Ranking antibody variants against 8-oxo-dGTP diphosphatase

The target is 8-oxo-dGTP diphosphatase from Bacillota: MKQVTAAIIRQDNKVLIAQRAADDECGLLWEFPGGKLEEGETPEECITREIKEELNLDVEVIDIFTTSIYRYNSQDIKFTVFNVRLIGGNLRLNVHNQVKWVDINQLKNYNFMPADIEFVEKLVRDV

The starting antibody Fv, with heavy and light chains each numbered sequentially, is: VH: EVQLLESGGGLVQPGGSLRLSCAASGFTLIDFRMSWVRQAPGKGLEWVSSIILDGAYTYYADSVKGRFTISRDNSKNTLYLQMNSLRAEDTAVYYCARGQLLIFKDDPNSHVWGQGTTVTVSS VL: QAVLTQPASLSASPGASASLTCTLRSGSGLRIGNVYWYQQKPGSPPQYLLRYKSDSRKQQGSGVPSRFSGSKDASANAGILLISGLQSEDEADYYCMIIHNPVYVFGGGTKLTVL

Predicted structure:
């Protein structure tokens, strides 16, 4: 089973969203930053590593925001989305086109990756 | 077995309309970015349109905006291209192409093309 | 407004290598990123070969022989398709494509002749 992590990074009533690179087939769509688990890695280690690699930010995992299983053909993909605390680092866009801090009530104005739409809906619902 | 089968091409006069269909088998259309790509006789490939989801994200080449509409019917697993106000320069073989899997971009089997359907716009 | 330029034709001998270039030009100075490559034989649809962004970000199409590979010439702002050990069945048209979302941009194609 493939595993994917993502991070909800909050500052006041805003969350950090990242725009995929323009040369990607899903480019310019928005996502919560994260990535695929590597061999021997826990989901918590994965999200910490991915945020550092992609954004040069240091985060600490608080808890799980949500999990889901996406069934594609005969394969399952487990998504684990963490609430994280920003604890350091200096923002650098190593893979993304841009990032924005966005009020939760404005998230619906952005075109998200299809898999991330349910995370947006949950964020809005939980306010 | 993954297959894409285009149909609905034919001879049409300038200003006319045609609707192309692309029947998909062996996979679910909504999981992929789907595209129409055309090739005029003796010419190269030209992107026409793409769709992600049920029209929430539709994209068109400037040459066809306002005249062509991409859509899909997920219950029939079929992609469509409605072509209106056809012009001589729209004459081409039209290919249905499967692109990226929307969950993961690294699937080596994502990119599949149909056999094409021919549209001829002539008086 | 991005344009991909490919040589119209290229000839090479069986067993040799062919290097097919795909040069990106734009008014904004856009740098070439992911480059997708397709093979098309007469009367047939295009077939995906591979994509290449870097040695760590590349993908071979399913069933595509390893003698097909991608690279870049950064100084020329160009993608490169290398075909080694040329065989007669490699005679085809080759297209490059880039994505500048939401747009797919195709090159004009190179006709490869194996003599």
């Amino acid at each position: 089973m493939k595993q994917v992590t993502a991070a909800i990074i909050r500052q006041d009533n805003k969350v950090l969203i990242a725009q995929r690179a323009a040369d990607d087939e899903c480019g310019l769509l928005w996502e919560f930053p994260g990535g695929k688990l590597e061999e021997g890695e826990t989901p918590e280690e994965c999200i910490t590593r991915e945020i550092k690699e992609e954004l040069n930010l240091d985060v600490e995992v608080i808890d799980i925001f949500t999990t889901s299983i996406y069934r594609y053909n005969s394969q399952d993909i487990k998504f684990t989305v963490f609430n994280v605390r920003l604890i350091g680092g200096n923002l650098r866009l190593n893979v993304h086109n841009q990032v924005k801090w966005v009020d939760i009530n404005q998230l619906k104005n952005y075109n998200f990756m299809p898999a991330d739409i349910e995370f947006v809906e949950k964020l809005v619902r939980d306010v | 077995e993954v297959q894409l089968l285009e149909s609905g091409g034919g001879l049409v006069q300038p200003g006319g309309s045609l609707r192309l269909s692309c029947a998909a088998s062996g996979f679910t259309l909504i999981d992929f970015r789907m595209s129409w790509v055309r090739q005029a006789p003796g010419k190269g490939l030209e992107w026409v349109s793409s769709i992600i989801l049920d029209g929430a994200y539709t994209y068109y080449a400037d040459s066809v905006k306002g005249r062509f509409t991409i859509s899909r019917d997920n219950s029939k697993n079929t992609l469509y291209l409605q072509m209106n106000s056809l012009r001589a320069e729209d004459t081409a073989v039209y290919y249905c192409a499967r692109g990226q899997l929307l969950i993961f971009k690294d699937d080596p089997n994502s990119h599949v093309w149909g056999q094409g359907t021919t549209v001829t716009v002539s008086s | 407004q991005a344009v991909l330029t490919q040589p119209a034709s290229l000839s090479a001998s069986p067993g040799a290598s062919a290097s097919l270039t795909c040069t990106l030009r734009s008014g904004s100075g856009l740098r070439i990123g992911n480059v997708y490559w397709y093979q098309q034989k007469p009367g047939s649809p295009p077939q995906y070969l591979l994509r290449y962004k870097s040695d760590s970000r590349k993908q071979q199409g399913s069933g595509v022989p390893s003698r097909f590979s991608g690279s870049k010439d950064a100084s020329a702002n160009a993608g490169i398709l290398l075909i080694s050990g040329l065989q007669s069945e490699d005679e085809a048209d080759y297209y490059c494509m880039i994505i500048h979302n939401p747009v797919y941009v195709f090159g004009g194609g190179t006709k490869l002749t194996v003599l």

All structures and binding effects here are computed predictions, not measurements.

1. The first design carries heavy I30->L/light H100->Q. Heavy I30, in CDR-H1, has no stable target contact, and light H100, in CDR-L3, only grazes target A22. The modelled interface is likely as good as that of the starting design, which remains the baseline. Neither new residue engages the target steadily, suggesting that both positions are peripheral.

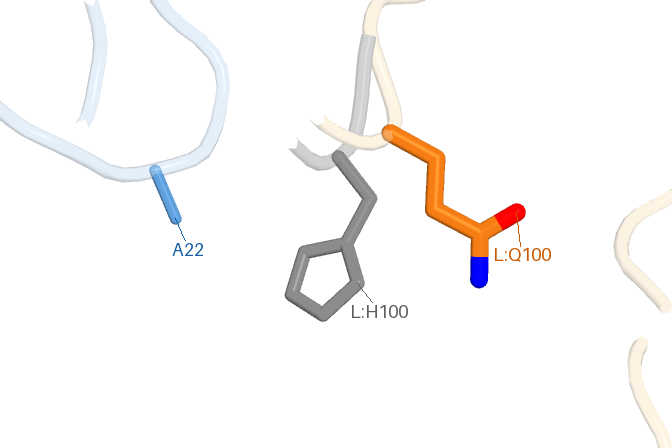
Light H100->Q near target A22, with the old side chain gray, the new one orange and the target blue. In every panel, a dashed line is a polar contact in that particular model; the text follows the consensus of the predictions, so the two can differ.

2. Heavy G99->L/D107->A changes two CDR-H3 residues that brush target E25 and Y72, respectively. This variant is predicted to bind far more loosely, and the baseline stays. It has no reliable pose, so contacts cannot explain the drop. Leucine may crowd the glycine's space, or the loop may need the aspartate, but the two effects are not separated.

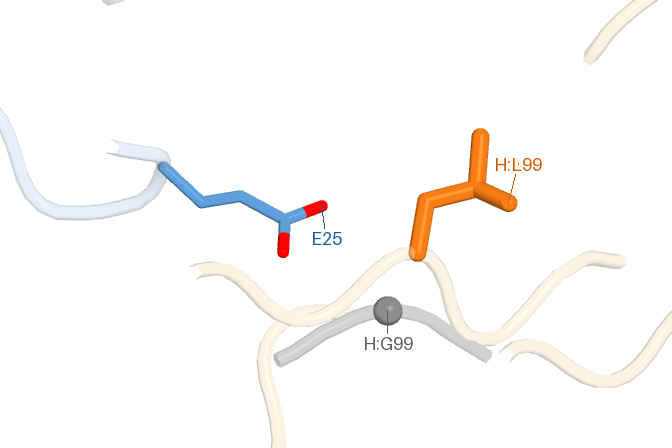
Heavy G99->L near target E25, with the variant laid onto the baseline's pose.

3. Heavy N109->D adds a negative charge at a CDR-H3 position with no lasting target contact. Predicted binding is essentially unchanged, and the mutation is set aside. The aspartate likewise finds no steady partner. A hydrogen bond forms from heavy K105 to the target F32 backbone while one from heavy Y57 to the target F112 backbone disappears, perhaps an even exchange.

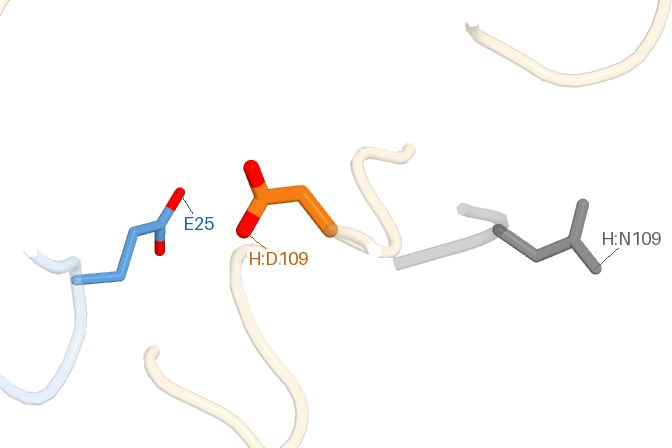
Heavy N109->D and target E25, with the old binder laid onto the new pose.

4. Heavy L101->H replaces a CDR-H3 leucine resting against target Y72. What it produces in the model is much the same binding, so the baseline holds. Histidine also lies against that tyrosine, and its ring apparently substitutes adequately for the aliphatic side chain.

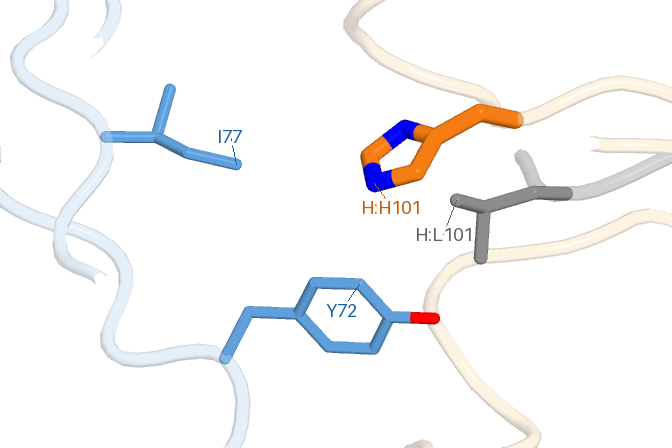
Heavy L101->H with target Y72 and I77.

5. Heavy Q100->E alters a CDR-H3 glutamine that packs against target E25 and hydrogen-bonds to it through the antibody backbone. The predicted interface about equals the baseline's, and glutamine stays. Glutamate preserves both contacts despite facing another acid, plausibly because a backbone bond needs no particular side chain.

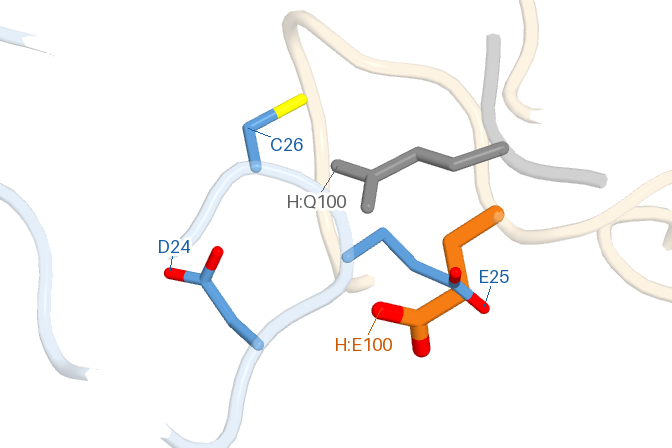
Heavy Q100->E with target D24, E25 and C26.

6. The next design is heavy I103->V/light G33->A. The CDR-H3 isoleucine nestles among target Y70, I77, F79 and A115, while the CDR-L1 glycine skims target D23. The variant is expected to bind on par with the baseline and is not kept. The shorter valine loses target I77, and alanine's methyl group settles against target D23. These changes may cancel, or each may matter little.

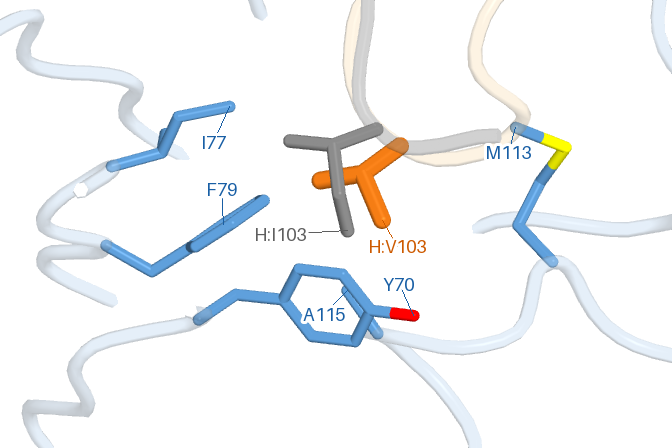
Heavy I103->V with target Y70, I77, F79, M113 and A115.

7. Heavy Q100->A/light R57->V trims the glutamine at target E25 and replaces a CDR-L2 arginine that just reaches target V95. In terms of predicted binding, little changes, and the baseline stands. Alanine retains both the packing and the backbone bond, while valine makes no stable contact. The glutamine's amide seems dispensable here.

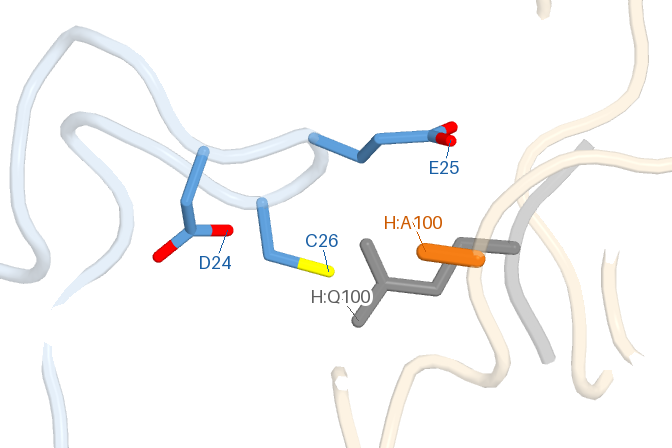
Heavy Q100->A with target D24, E25 and C26.

8. Heavy Q100->R puts a positive charge at the same position against target E25. The computed result is about the same binding, so arginine is not adopted. It keeps the old contacts, forms a salt bridge with target D24 and packs against target C26, but also approaches positively charged target R20. That repulsion, along with lost packing between heavy F104 and target K36, may offset the gains.

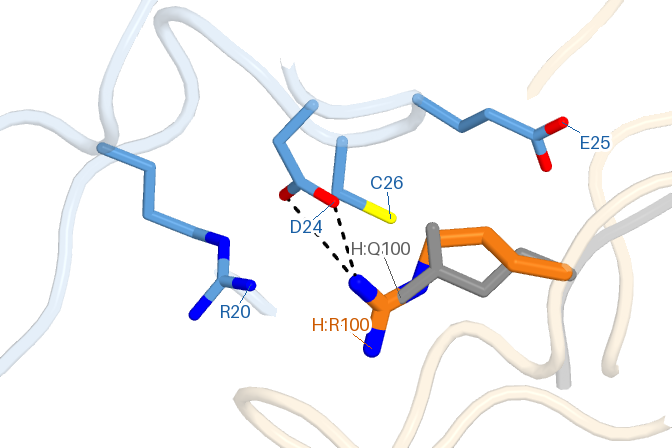
Heavy Q100->R with target R20, D24, E25 and C26.

9. Heavy Q100->V/light Y104->K changes two hydrogen-bond partners of target E25, the latter in CDR-L3. The modelled interface likely matches the baseline's, and neither mutation is retained. Valine packs against target E25 and C26 without the backbone bond, while both the lysine and heavy R33 form salt bridges with target E25. The cost of stripping water from these charges may consume what pairing them gains.

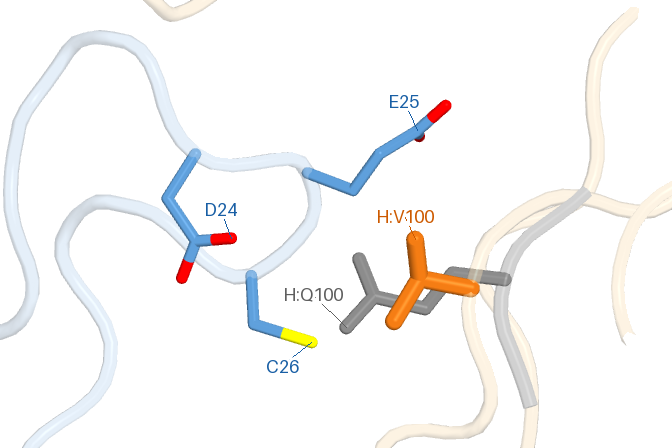
Heavy Q100->V with target D24, E25 and C26.

10. Heavy K105->N replaces a CDR-H3 lysine in glancing contact with target R20 and D24. The prediction is a binder level with the baseline, which is kept. Asparagine hydrogen-bonds to target D24, but heavy Y57 loses its bond to the target F112 backbone, possibly another even trade of polar contacts.

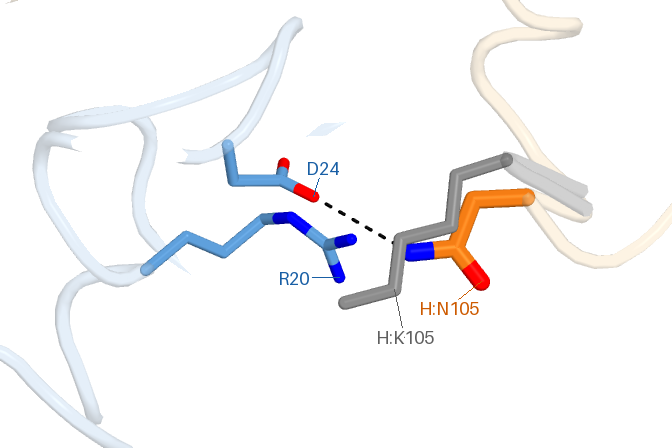
Heavy K105->N with target R20 and D24.

11. Heavy L53->G removes a CDR-H2 side chain that lies against target P114. Predicted binding is greatly improved, and this design becomes the baseline. Glycine scarcely meets the proline. Elsewhere, heavy R33 gains packing against target E25, and light N101 trades a hydrogen bond to the backbone of target A22 for one to that of target G27. These modest shifts do not explain so large a gain. Leucine may have crowded the target helix, or glycine may allow a better loop conformation.

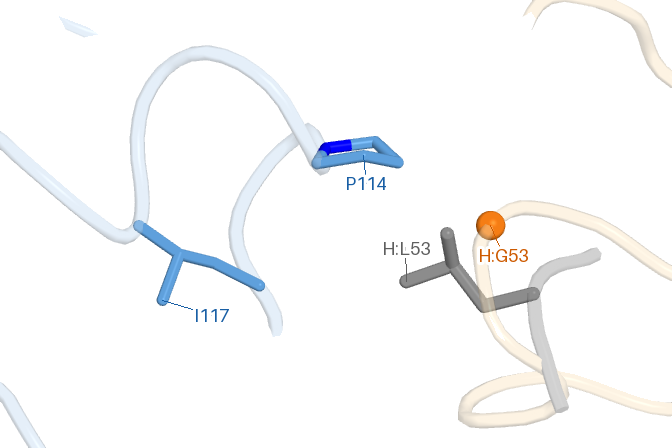
Heavy L53->G with target P114 and I117.

12. Heavy L101->H/N109->D combines the mutations of designs 3 and 4, replacing the leucine on target Y72 and an asparagine without a steady partner. What the pair produces is tighter predicted binding, and both join heavy G53 in the baseline. Histidine stays against target Y72, and aspartate lightly touches target Y72 and N73. Heavy L102 gains target M113, heavy I103 shifts from target I77 to A115, and the heavy K105 backbone bonds to target K36, suggesting that CDR-H3 settles differently. Each mutation alone is neutral in the starting design, so the gain may depend on their combination, on heavy G53, or on both.

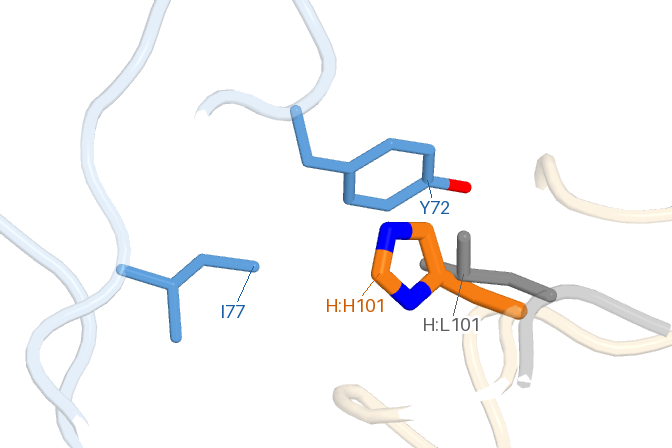
Heavy L101->H with target Y72 and I77.

13. In heavy I52->V/D106->K, the original CDR-H2 isoleucine packs against target C26, L29 and P114, and the CDR-H3 aspartate grazes target K36. The modelled interface is likely worse than the baseline's, so the pair is dropped. Valine keeps only target P114, and lysine forms a salt bridge with target E50, while its CDR-H3 neighbours lose contacts with target K36, Y72 and A115. Reduced hydrophobic packing, a displaced loop or both could be responsible.

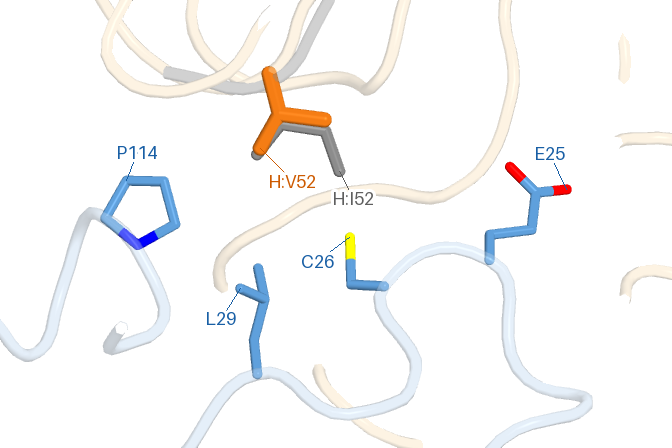
Heavy I52->V with target E25, C26, L29 and P114.

14. Heavy R33->V replaces a CDR-H1 arginine that lies against target E25 and hydrogen-bonds to its backbone. This variant is predicted to bind more tightly and becomes the baseline. Valine only brushes target E25 and C26, while light K53 adds packing against target D23. Confining a long, charged arginine here may cost more than its hydrogen bond returns.

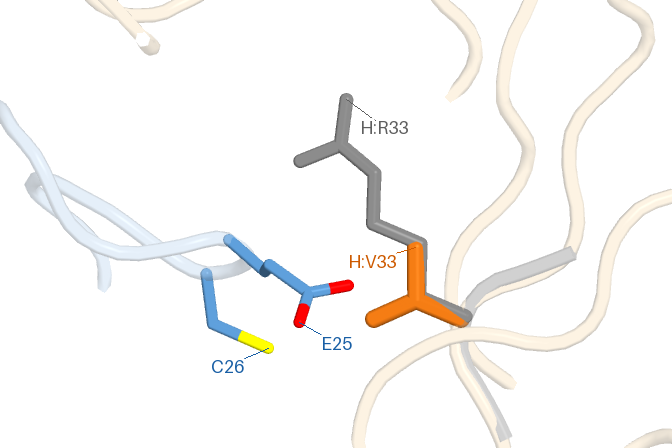
Heavy R33->V with target E25 and C26.

15. Heavy K105->M replaces a lysine that now forms a salt bridge with target E31, packs against like-charged target R20 and bonds through its backbone to target K36. Binding is predicted to be about unchanged, and lysine stays. Methionine keeps the backbone bond and packs against target R20 and M113. Relief of repulsion and added packing may balance the lost salt bridge.

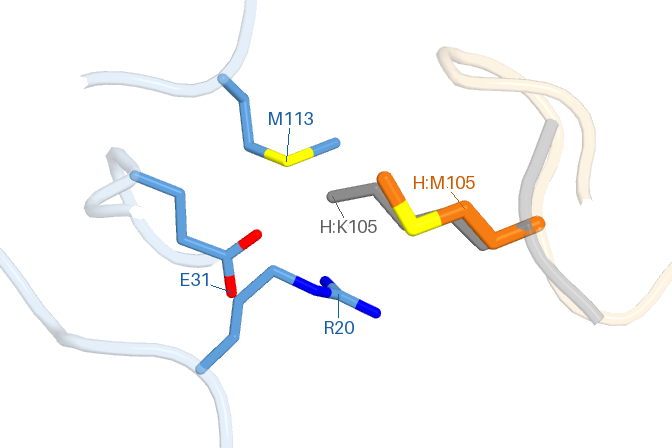
Heavy K105->M with target R20, E31 and M113.

The best design overall is design 14, which carries heavy R33->V/L53->G/L101->H/N109->D and has a confidently modelled interface. It is predicted to bind far better than the start, and its sequence is: VH: EVQLLESGGGLVQPGGSLRLSCAASGFTLIDFVMSWVRQAPGKGLEWVSSIIGDGAYTYYADSVKGRFTISRDNSKNTLYLQMNSLRAEDTAVYYCARGQHLIFKDDPDSHVWGQGTTVTVSS VL: QAVLTQPASLSASPGASASLTCTLRSGSGLRIGNVYWYQQKPGSPPQYLLRYKSDSRKQQGSGVPSRFSGSKDASANAGILLISGLQSEDEADYYCMIIHNPVYVFGGGTKLTVL

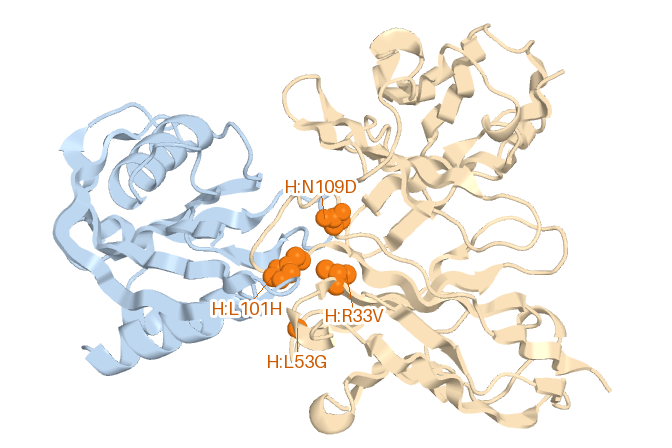
The final complex, with the target pale blue, the binder pale orange and side chains that differ from the start as orange spheres.

Against this target, the predictions favor an interface built around a hydrophobic CDR-H3 tip. Heavy L102 covers target M113 and P114, heavy I103 meets target Y70, F79 and A115, and heavy F104 reaches target V4, Y72 and I77. Heavy F32, H101 and D107 gather around target Y72, while heavy I52 and Y57 supply nonpolar surface at target L29. Light N34, K53, I99 and N101 hold the target loop from A22 to L28 through packing, backbone hydrogen bonds and a salt bridge. Many of these positions are never varied, so their roles rest on modelled contacts alone.

The clearest predicted preferences are for less bulk: glycine over leucine at heavy 53, and valine over arginine at heavy 33. With that glycine present, histidine at heavy 101 together with aspartate at heavy 109 is also favored. Heavy 100 and 105 tolerate varied side chains, and extra salt bridges to target D24 or E25 bring no evident gain. The predictions argue against enlarging heavy G99 while removing the acid at heavy 107, and against shortening heavy I52 while reversing the charge at heavy 106.